User: How does this 74-residue minibinder sit on its target, a MORN repeat-containing protein from Cryobacterium?

Target sequence: MPQLNDDHRPGGEHTERYADGGIKATGHRVNGELEGYWEWFRKDGSKMRSGYFSHSVQVGEWITYNRSSEPHKTTQLKPPPATG

Starting design: MKIIIPIIAKGNRLKITVKSEFLKGTGETLFELSIYNKNTGDSMNLAFKSDLPPKKQRAWLLKRMEKEADLFLN

A model of the two together, with the target as the first chain:
Amino acid sequence: MPQLNDDHRPGGEHTERYADGGIKATGHRVNGELEGYWEWFRKDGSKMRSGYFSHSVQVGEWITYNRSSEPHKTTQLKPPPATG
Amino acid sequence: MKIIIPIIAKGNRLKITVKSEFLKGTGETLFELSIYNKNTGDSMNLAFKSDLPPKKQRAWLLKRMEKEADLFLN
Repeated sequence: MPQLNDDHRPGGEHTERYADGGIKATGHRVNGELEGYWEWFRKDGSKMRSGYFSHSVQVGEWITYNRSSEPHKTTQLKPPPATG
Repeated sequence: MKIIIPIIAKGNRLKITVKSEFLKGTGETLFELSIYNKNTGDSMNLAFKSDLPPKKQRAWLLKRMEKEADLFLN
């Protein structure tokens, strides 16, 4: 049976779903912040975007995907400068 | 703070929601941006941080939302 509401899982894997049950996003949260590798999916199930976070800041390689789930655009991101 | 902005881009009706929270421990503002495509039902969320003063922060946010909407639709 699928669990609709997760018991507390500190620093664990996080899955968000569309109302129809399809996966919307997967990744990890640490102390409420996005961390590590994350993926997002469209409602039709195709992969939409993937990338990495460090303390909720986009870092590293970020990829957008077309509706055939093929990489379309790749961007290398770095943490924002300390002064903004 | 919470801002909701409707945008029409590439024939799609998008709803962009931006929530912000000031982080007293670091002096940064954490932004959580959600994009929802009303035409397809596609959705995603992102997070980012800034230490810009409030006046500059608004212009920066608007530019960031336009960039993210474009990436979201591709």

Model: All structures and binding effects described here are computed predictions, not measurements. The binder's fourth strand lies along a site made largely of target strands, forming backbone hydrogen bonds to target Tyr18 and Trp40. Binder Met44 and Leu46 both rest on that tryptophan, while binder Asp42 and Lys49 make polar contacts on either side. The binder's helix reaches target Met48, Arg49 and Gln58.

Each design edits the parent sequence, meaning the best binder so far, and only improvements carry forward.

User: What does S43A do?

Model: Binder Ser43, on the fourth strand, makes a backbone hydrogen bond to target Tyr18. With alanine, predicted binding is about the same, so the parent sequence stays. The bond survives, probably because it needs no serine hydroxyl.

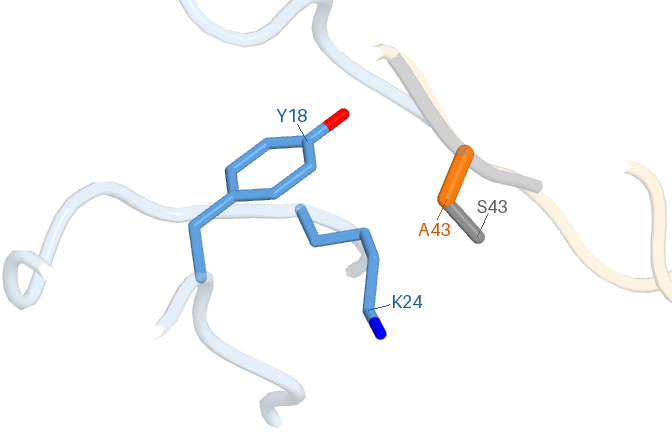
S43A beside target Tyr18 and Lys24, with the old side chain gray, the new one orange and target residues blue. Here and below, any dashes link polar atoms that lie close in one sampled model; the text follows the consensus of the predictions, so the two can differ.

User: What about D42N+S43R?

Model: Binder Asp42 rests against target Arg42 and hydrogen-bonds to the backbone of target Lys43, next to the serine's bond with target Tyr18. This design is far inferior by the score. It has no reliable pose, so contacts cannot explain the result. Removing a negative charge and adding a positive one may be unfavorable beside that basic loop, but neither edit is isolated.

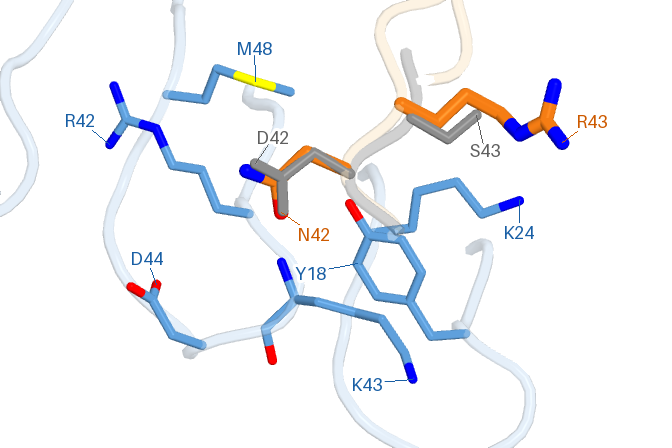
D42N+S43R laid onto the earlier design's pose, with target Tyr18, Lys24, Arg42, Lys43, Asp44 and Met48.

User: How does A47R fare?

Model: Binder Ala47, farther along the strand, touches target Ser56. Arginine is predicted to impair binding. It adds a hydrogen bond to that serine, but binder Lys49 loses its bond to the backbone of target His55. A long, positive neighbor may disturb the lysine.

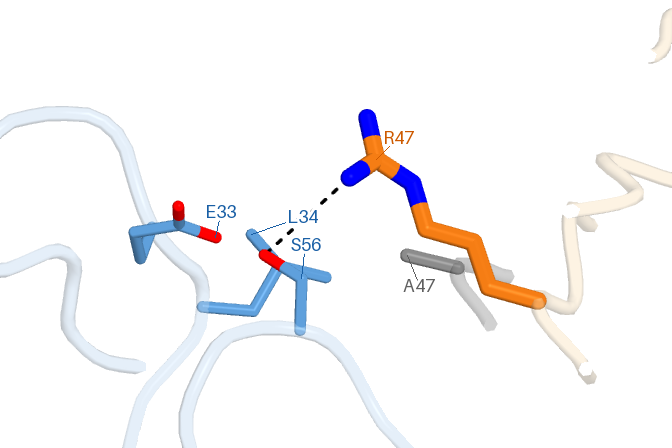
A47R with target Glu33, Leu34 and Ser56.

User: And A47P?

Model: This replaces the same alanine against target Ser56. Proline is predicted to improve binding, and the design becomes the parent sequence. Binder Pro47 meets target Leu34, binder Phe48 reaches target Gln58, and binder Lys49 gains packing and a backbone-to-backbone hydrogen bond with target Ser56. The compact nonpolar ring plausibly suits the leucine while holding the strand in a useful shape.

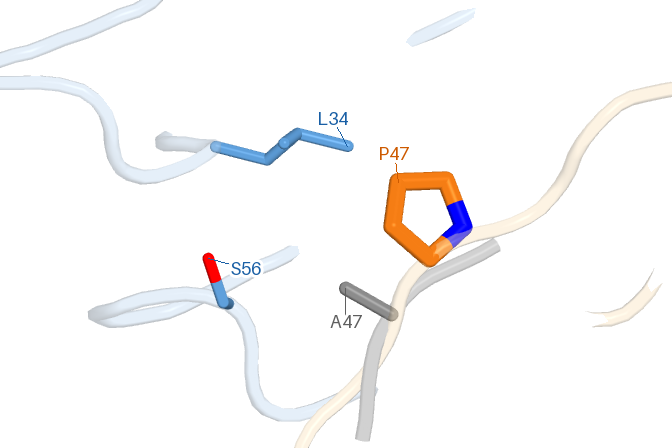
A47P with target Leu34 and Ser56.

User: What happens with E68D?

Model: Glu68, on the binder's helix, forms a salt bridge with target Arg49. Shortening it gives a design that is inferior by the score. Aspartate keeps the bridge, but binder Leu71 loses contact with target Lys73, and binder Asn74 stops packing against target His72. Reaching the arginine with a shorter side chain may shift the helix.

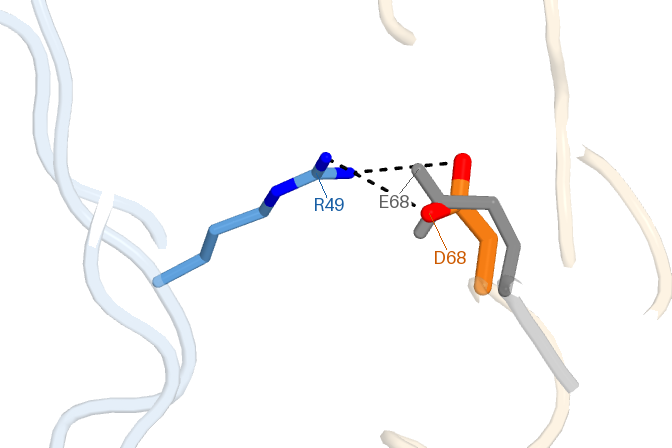
E68D with target Arg49.

User: What comes of N45M+K49W?

Model: Binder Asn45 makes a backbone hydrogen bond to target Trp40. Binder Lys49 pairs with target Glu33, bonds to the backbones of target His55 and Ser56, and lies against target Ser56 and Val57. Together the edits are predicted to impair binding greatly. The methionine only grazes Trp40, and the new tryptophan keeps just the Val57 contact. The lost polar bonds are a likely cause, though the blame cannot be divided here.

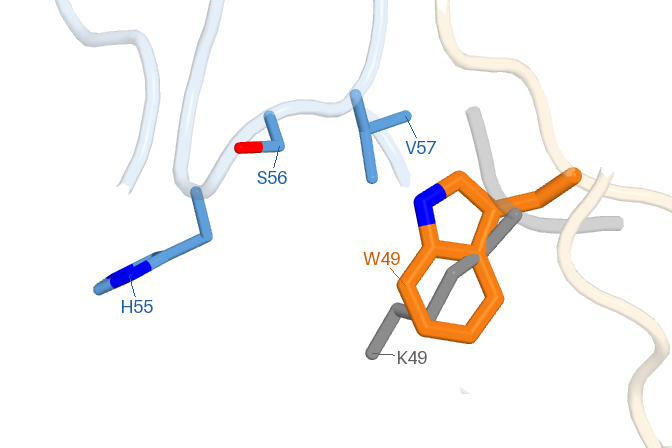
K49W with target His55, Ser56 and Val57, the old binder laid onto the new pose.

User: How about L71Y?

Model: Binder Leu71, late in the helix, sits against target Thr64 and Lys73. By the score, the design is about level with the parent sequence. Tyrosine touches target Arg49 and Lys73, apparently trading one contact for another of similar worth.

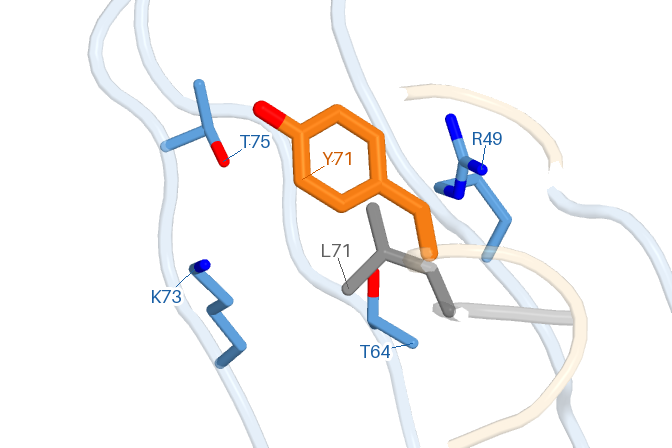
L71Y with target Arg49, Thr64, Lys73 and Thr75.

User: What does N45T+A69V do?

Model: Binder Asn45 has its backbone bond to target Trp40, while Ala69 in the binder's helix has no consistent target contact. The pair is superior by the score, and both edits enter the parent sequence. Threonine keeps the bond, and valine likewise makes no lasting contact. Binder Pro47 gains target Phe53 and Ser56, while binder Phe48 leaves target Gln58 and binder Lys49 leaves Ser56. Threonine's preference for strands may help, but neither edit can be credited alone.

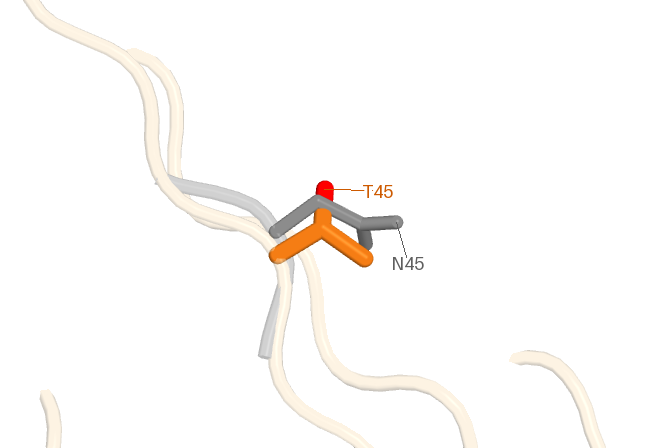
N45T, with no target residue close enough to be drawn.

User: And M44W+L73P?

Model: Binder Met44 nestles against target Trp40, Met48 and Arg49, whereas binder Leu73, at the helix's end, has no regular partner on the target. These edits are predicted to impair binding severely. The tryptophan keeps those contacts and adds target Thr64, and the proline touches target Met48. However, binder Phe72 loses Met48, and binder Pro47 and Lys49 lose target Ser56 and Val57, respectively. Either the bulky ring or a proline-distorted helix could be responsible.

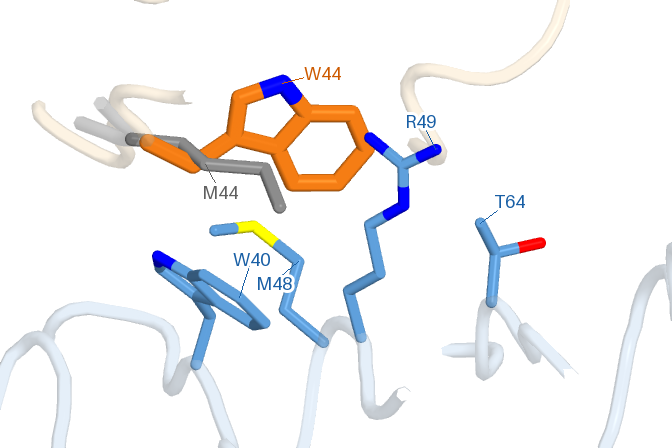
M44W with target Trp40, Met48, Arg49 and Thr64.

User: What is the effect of L46A?

Model: Binder Leu46 lies mid-strand against target Trp40 and Trp62. The alanine design is far inferior by the score. Its methyl group only brushes target Trp40, Phe53 and Gln58, suggesting that this aromatic patch needs a larger hydrophobic side chain to cover it.

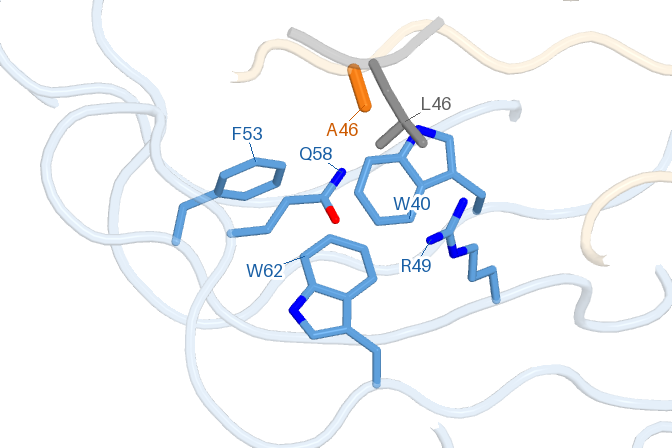
L46A with target Trp40, Arg49, Phe53, Gln58 and Trp62.

User: What does S43A do in the current parent sequence?

Model: Binder Ser43 now touches target Lys24 as well as bonding to target Tyr18. Predicted binding is again essentially unchanged, and serine stays. Alanine preserves both contacts, so the hydroxyl seems dispensable.

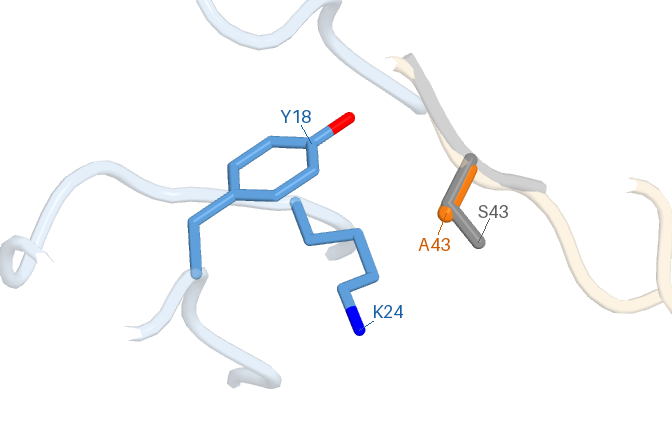
S43A with target Tyr18 and Lys24.

User: How does R64Y+F72W turn out?

Model: On the binder's helix, Arg64 hydrogen-bonds to target Gln58 and Phe72 leans on target Met48. By the score, this design is greatly inferior. Both new residues keep those contacts. Binder Pro47 loses target Phe53 and Ser56, which instead meet binder Leu46 and Lys49, respectively. The new rings may shift the binder's seating, but the contacts do not clearly explain so large a drop or single out either edit.

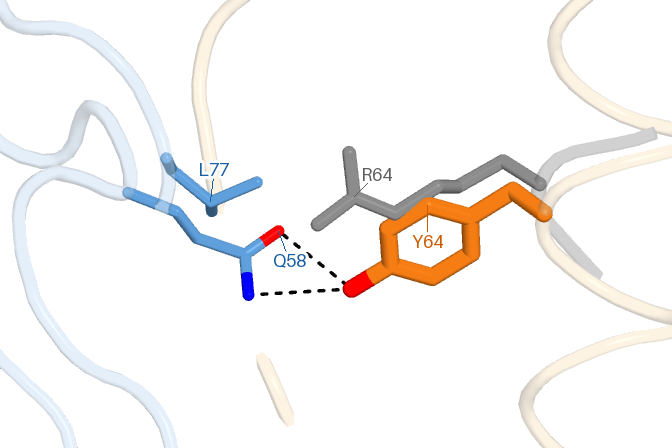
R64Y with target Gln58 and Leu77.

User: What about N74T?

Model: Asn74, the binder's terminal residue, bonds to the backbone of target Tyr65 and touches target His72. The edit makes little difference to predicted binding and is not kept. Threonine lacks that bond but rests on target Thr64 and His72, which may compensate.

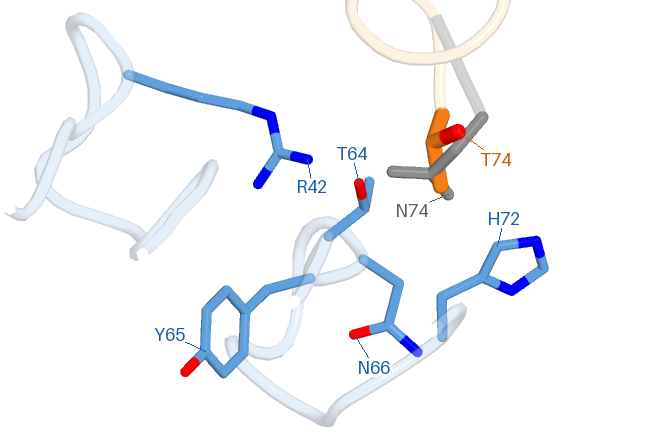
N74T with target Arg42, Thr64, Tyr65, Asn66 and His72.

User: And K49A?

Model: Binder Lys49 has its salt bridge to target Glu33, its bond to the backbone of target His55 and contact with target Val57. Alanine is predicted to impair binding sharply. It holds none of these contacts, and binder Pro47 also loses target Ser56. This single edit suggests that lysine's reach and charge matter at this end of the strand.

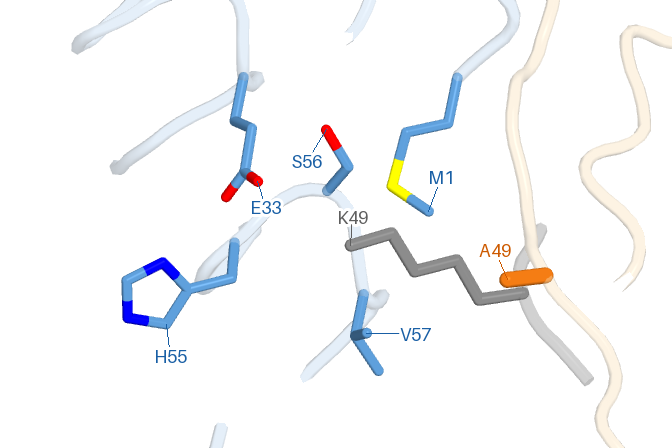
K49A with target Met1, Glu33, His55, Ser56 and Val57.

User: What happens with D42I?

Model: Binder Asp42 touches target Arg42 and bonds to the backbone of target Lys43. The resulting design is far inferior by the score. Isoleucine contacts target Arg42, Lys43 and Met48, but its side chain cannot hydrogen-bond. Binder Ser43 swaps its backbone bond to target Tyr18 for a bond to target Lys24, and binder Lys49 loses target His55. Nonpolar packing seems a poor substitute for an acid beside this basic loop.

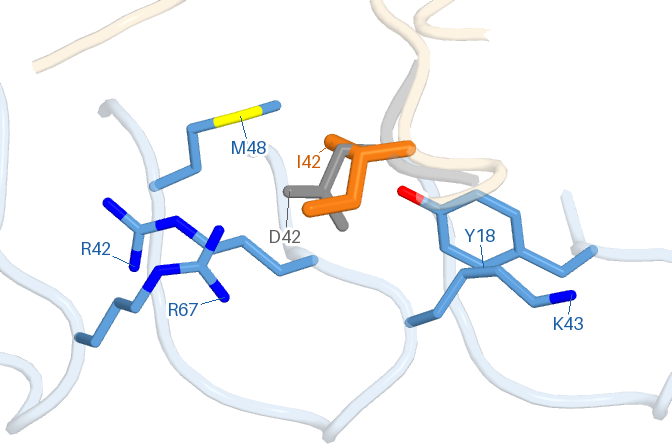
D42I with target Tyr18, Arg42, Lys43, Met48 and Arg67.

User: How does G41Q fare?

Model: Gly41, on the binder's fourth strand, only skims target Tyr18 and Lys43. The design roughly ties with the parent sequence by the score, so glycine remains. Glutamine lies against Lys43 and hydrogen-bonds to it, but the cost of ordering flexible side chains may cancel the gain.

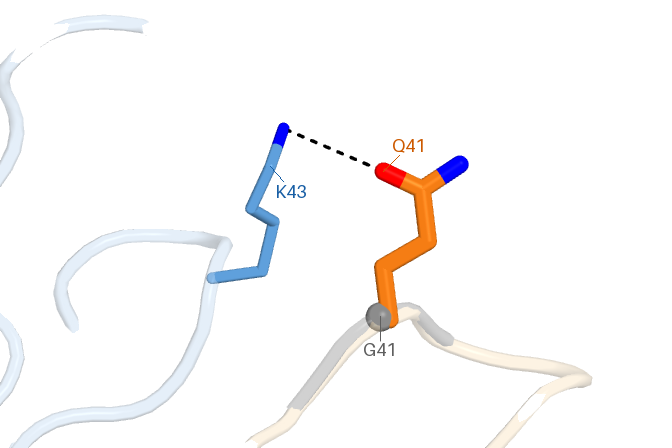
G41Q with target Lys43.

User: What does R64L do?

Model: Binder Arg64 reaches from the helix to hydrogen-bond with target Gln58. Leucine is predicted to improve binding and joins the parent sequence. It has no persistent target contact, though binder Leu71 gains target Thr64. The contacts explain little here; leucine may help the helix settle, and the arginine's bond may be worth little.

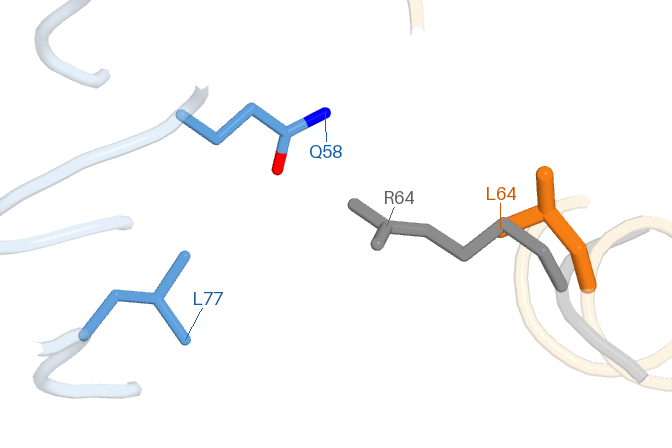
R64L with target Gln58 and Leu77.

User: And L71Y in this parent sequence?

Model: Binder Leu71 now rests on target Arg49 and Thr64. Predicted binding hardly moves, so leucine stays. Tyrosine keeps both contacts and adds target Lys73, suggesting room for a ring but little reward for it.

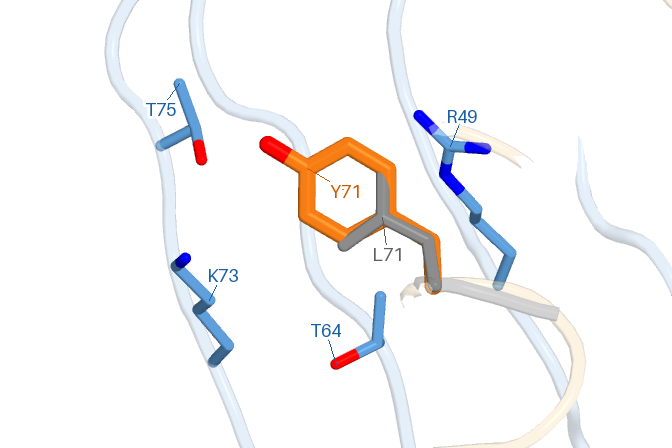
L71Y with target Arg49, Thr64, Lys73 and Thr75.

User: Which design is best overall?

Model: The one carrying N45T+A47P+R64L+A69V is far superior to the start by the score, and its interface is predicted with confidence.

Final design: MKIIIPIIAKGNRLKITVKSEFLKGTGETLFELSIYNKNTGDSMTLPFKSDLPPKKQRAWLLKLMEKEVDLFLN

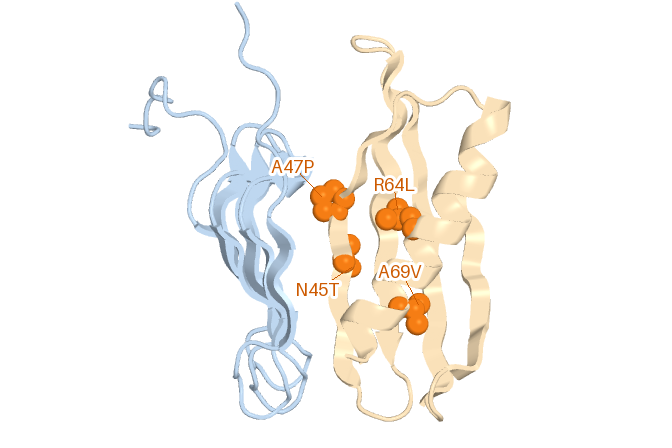
The whole final complex, with the target pale blue, the binder pale orange and side chains that differ from the start as orange spheres.

User: What does this target want from a binder?

Model: The predictions favor a strand with a hydrophobic middle and charged ends. Binder Leu46 covers target Trp40 and Trp62, flanked by binder Met44 on target Trp40, Met48 and Arg49, and binder Pro47 on target Leu34, Phe53 and Ser56. At one end, binder Asp42 bonds to the basic loop and, in the final design, pairs with target Arg67. At the other, binder Lys49 pairs with target Glu33.

On the binder's helix, they favor glutamate over aspartate at 68, facing target Arg49, and leucine over arginine at 64. Binder Thr45 and Val69 are supported only as a pair, while positions 41, 43, 71 and 74 tolerate the single edits tried.

They argue against trimming binder Leu46 or Lys49 to alanine, replacing its Asp42 with isoleucine, or putting arginine at 47. Designs with tryptophan at 44, 49 or 72 also fare poorly, though each carries a second edit. Preserving the strand's hydrophobic fit and flanking polar bonds appears to matter more than adding contacts.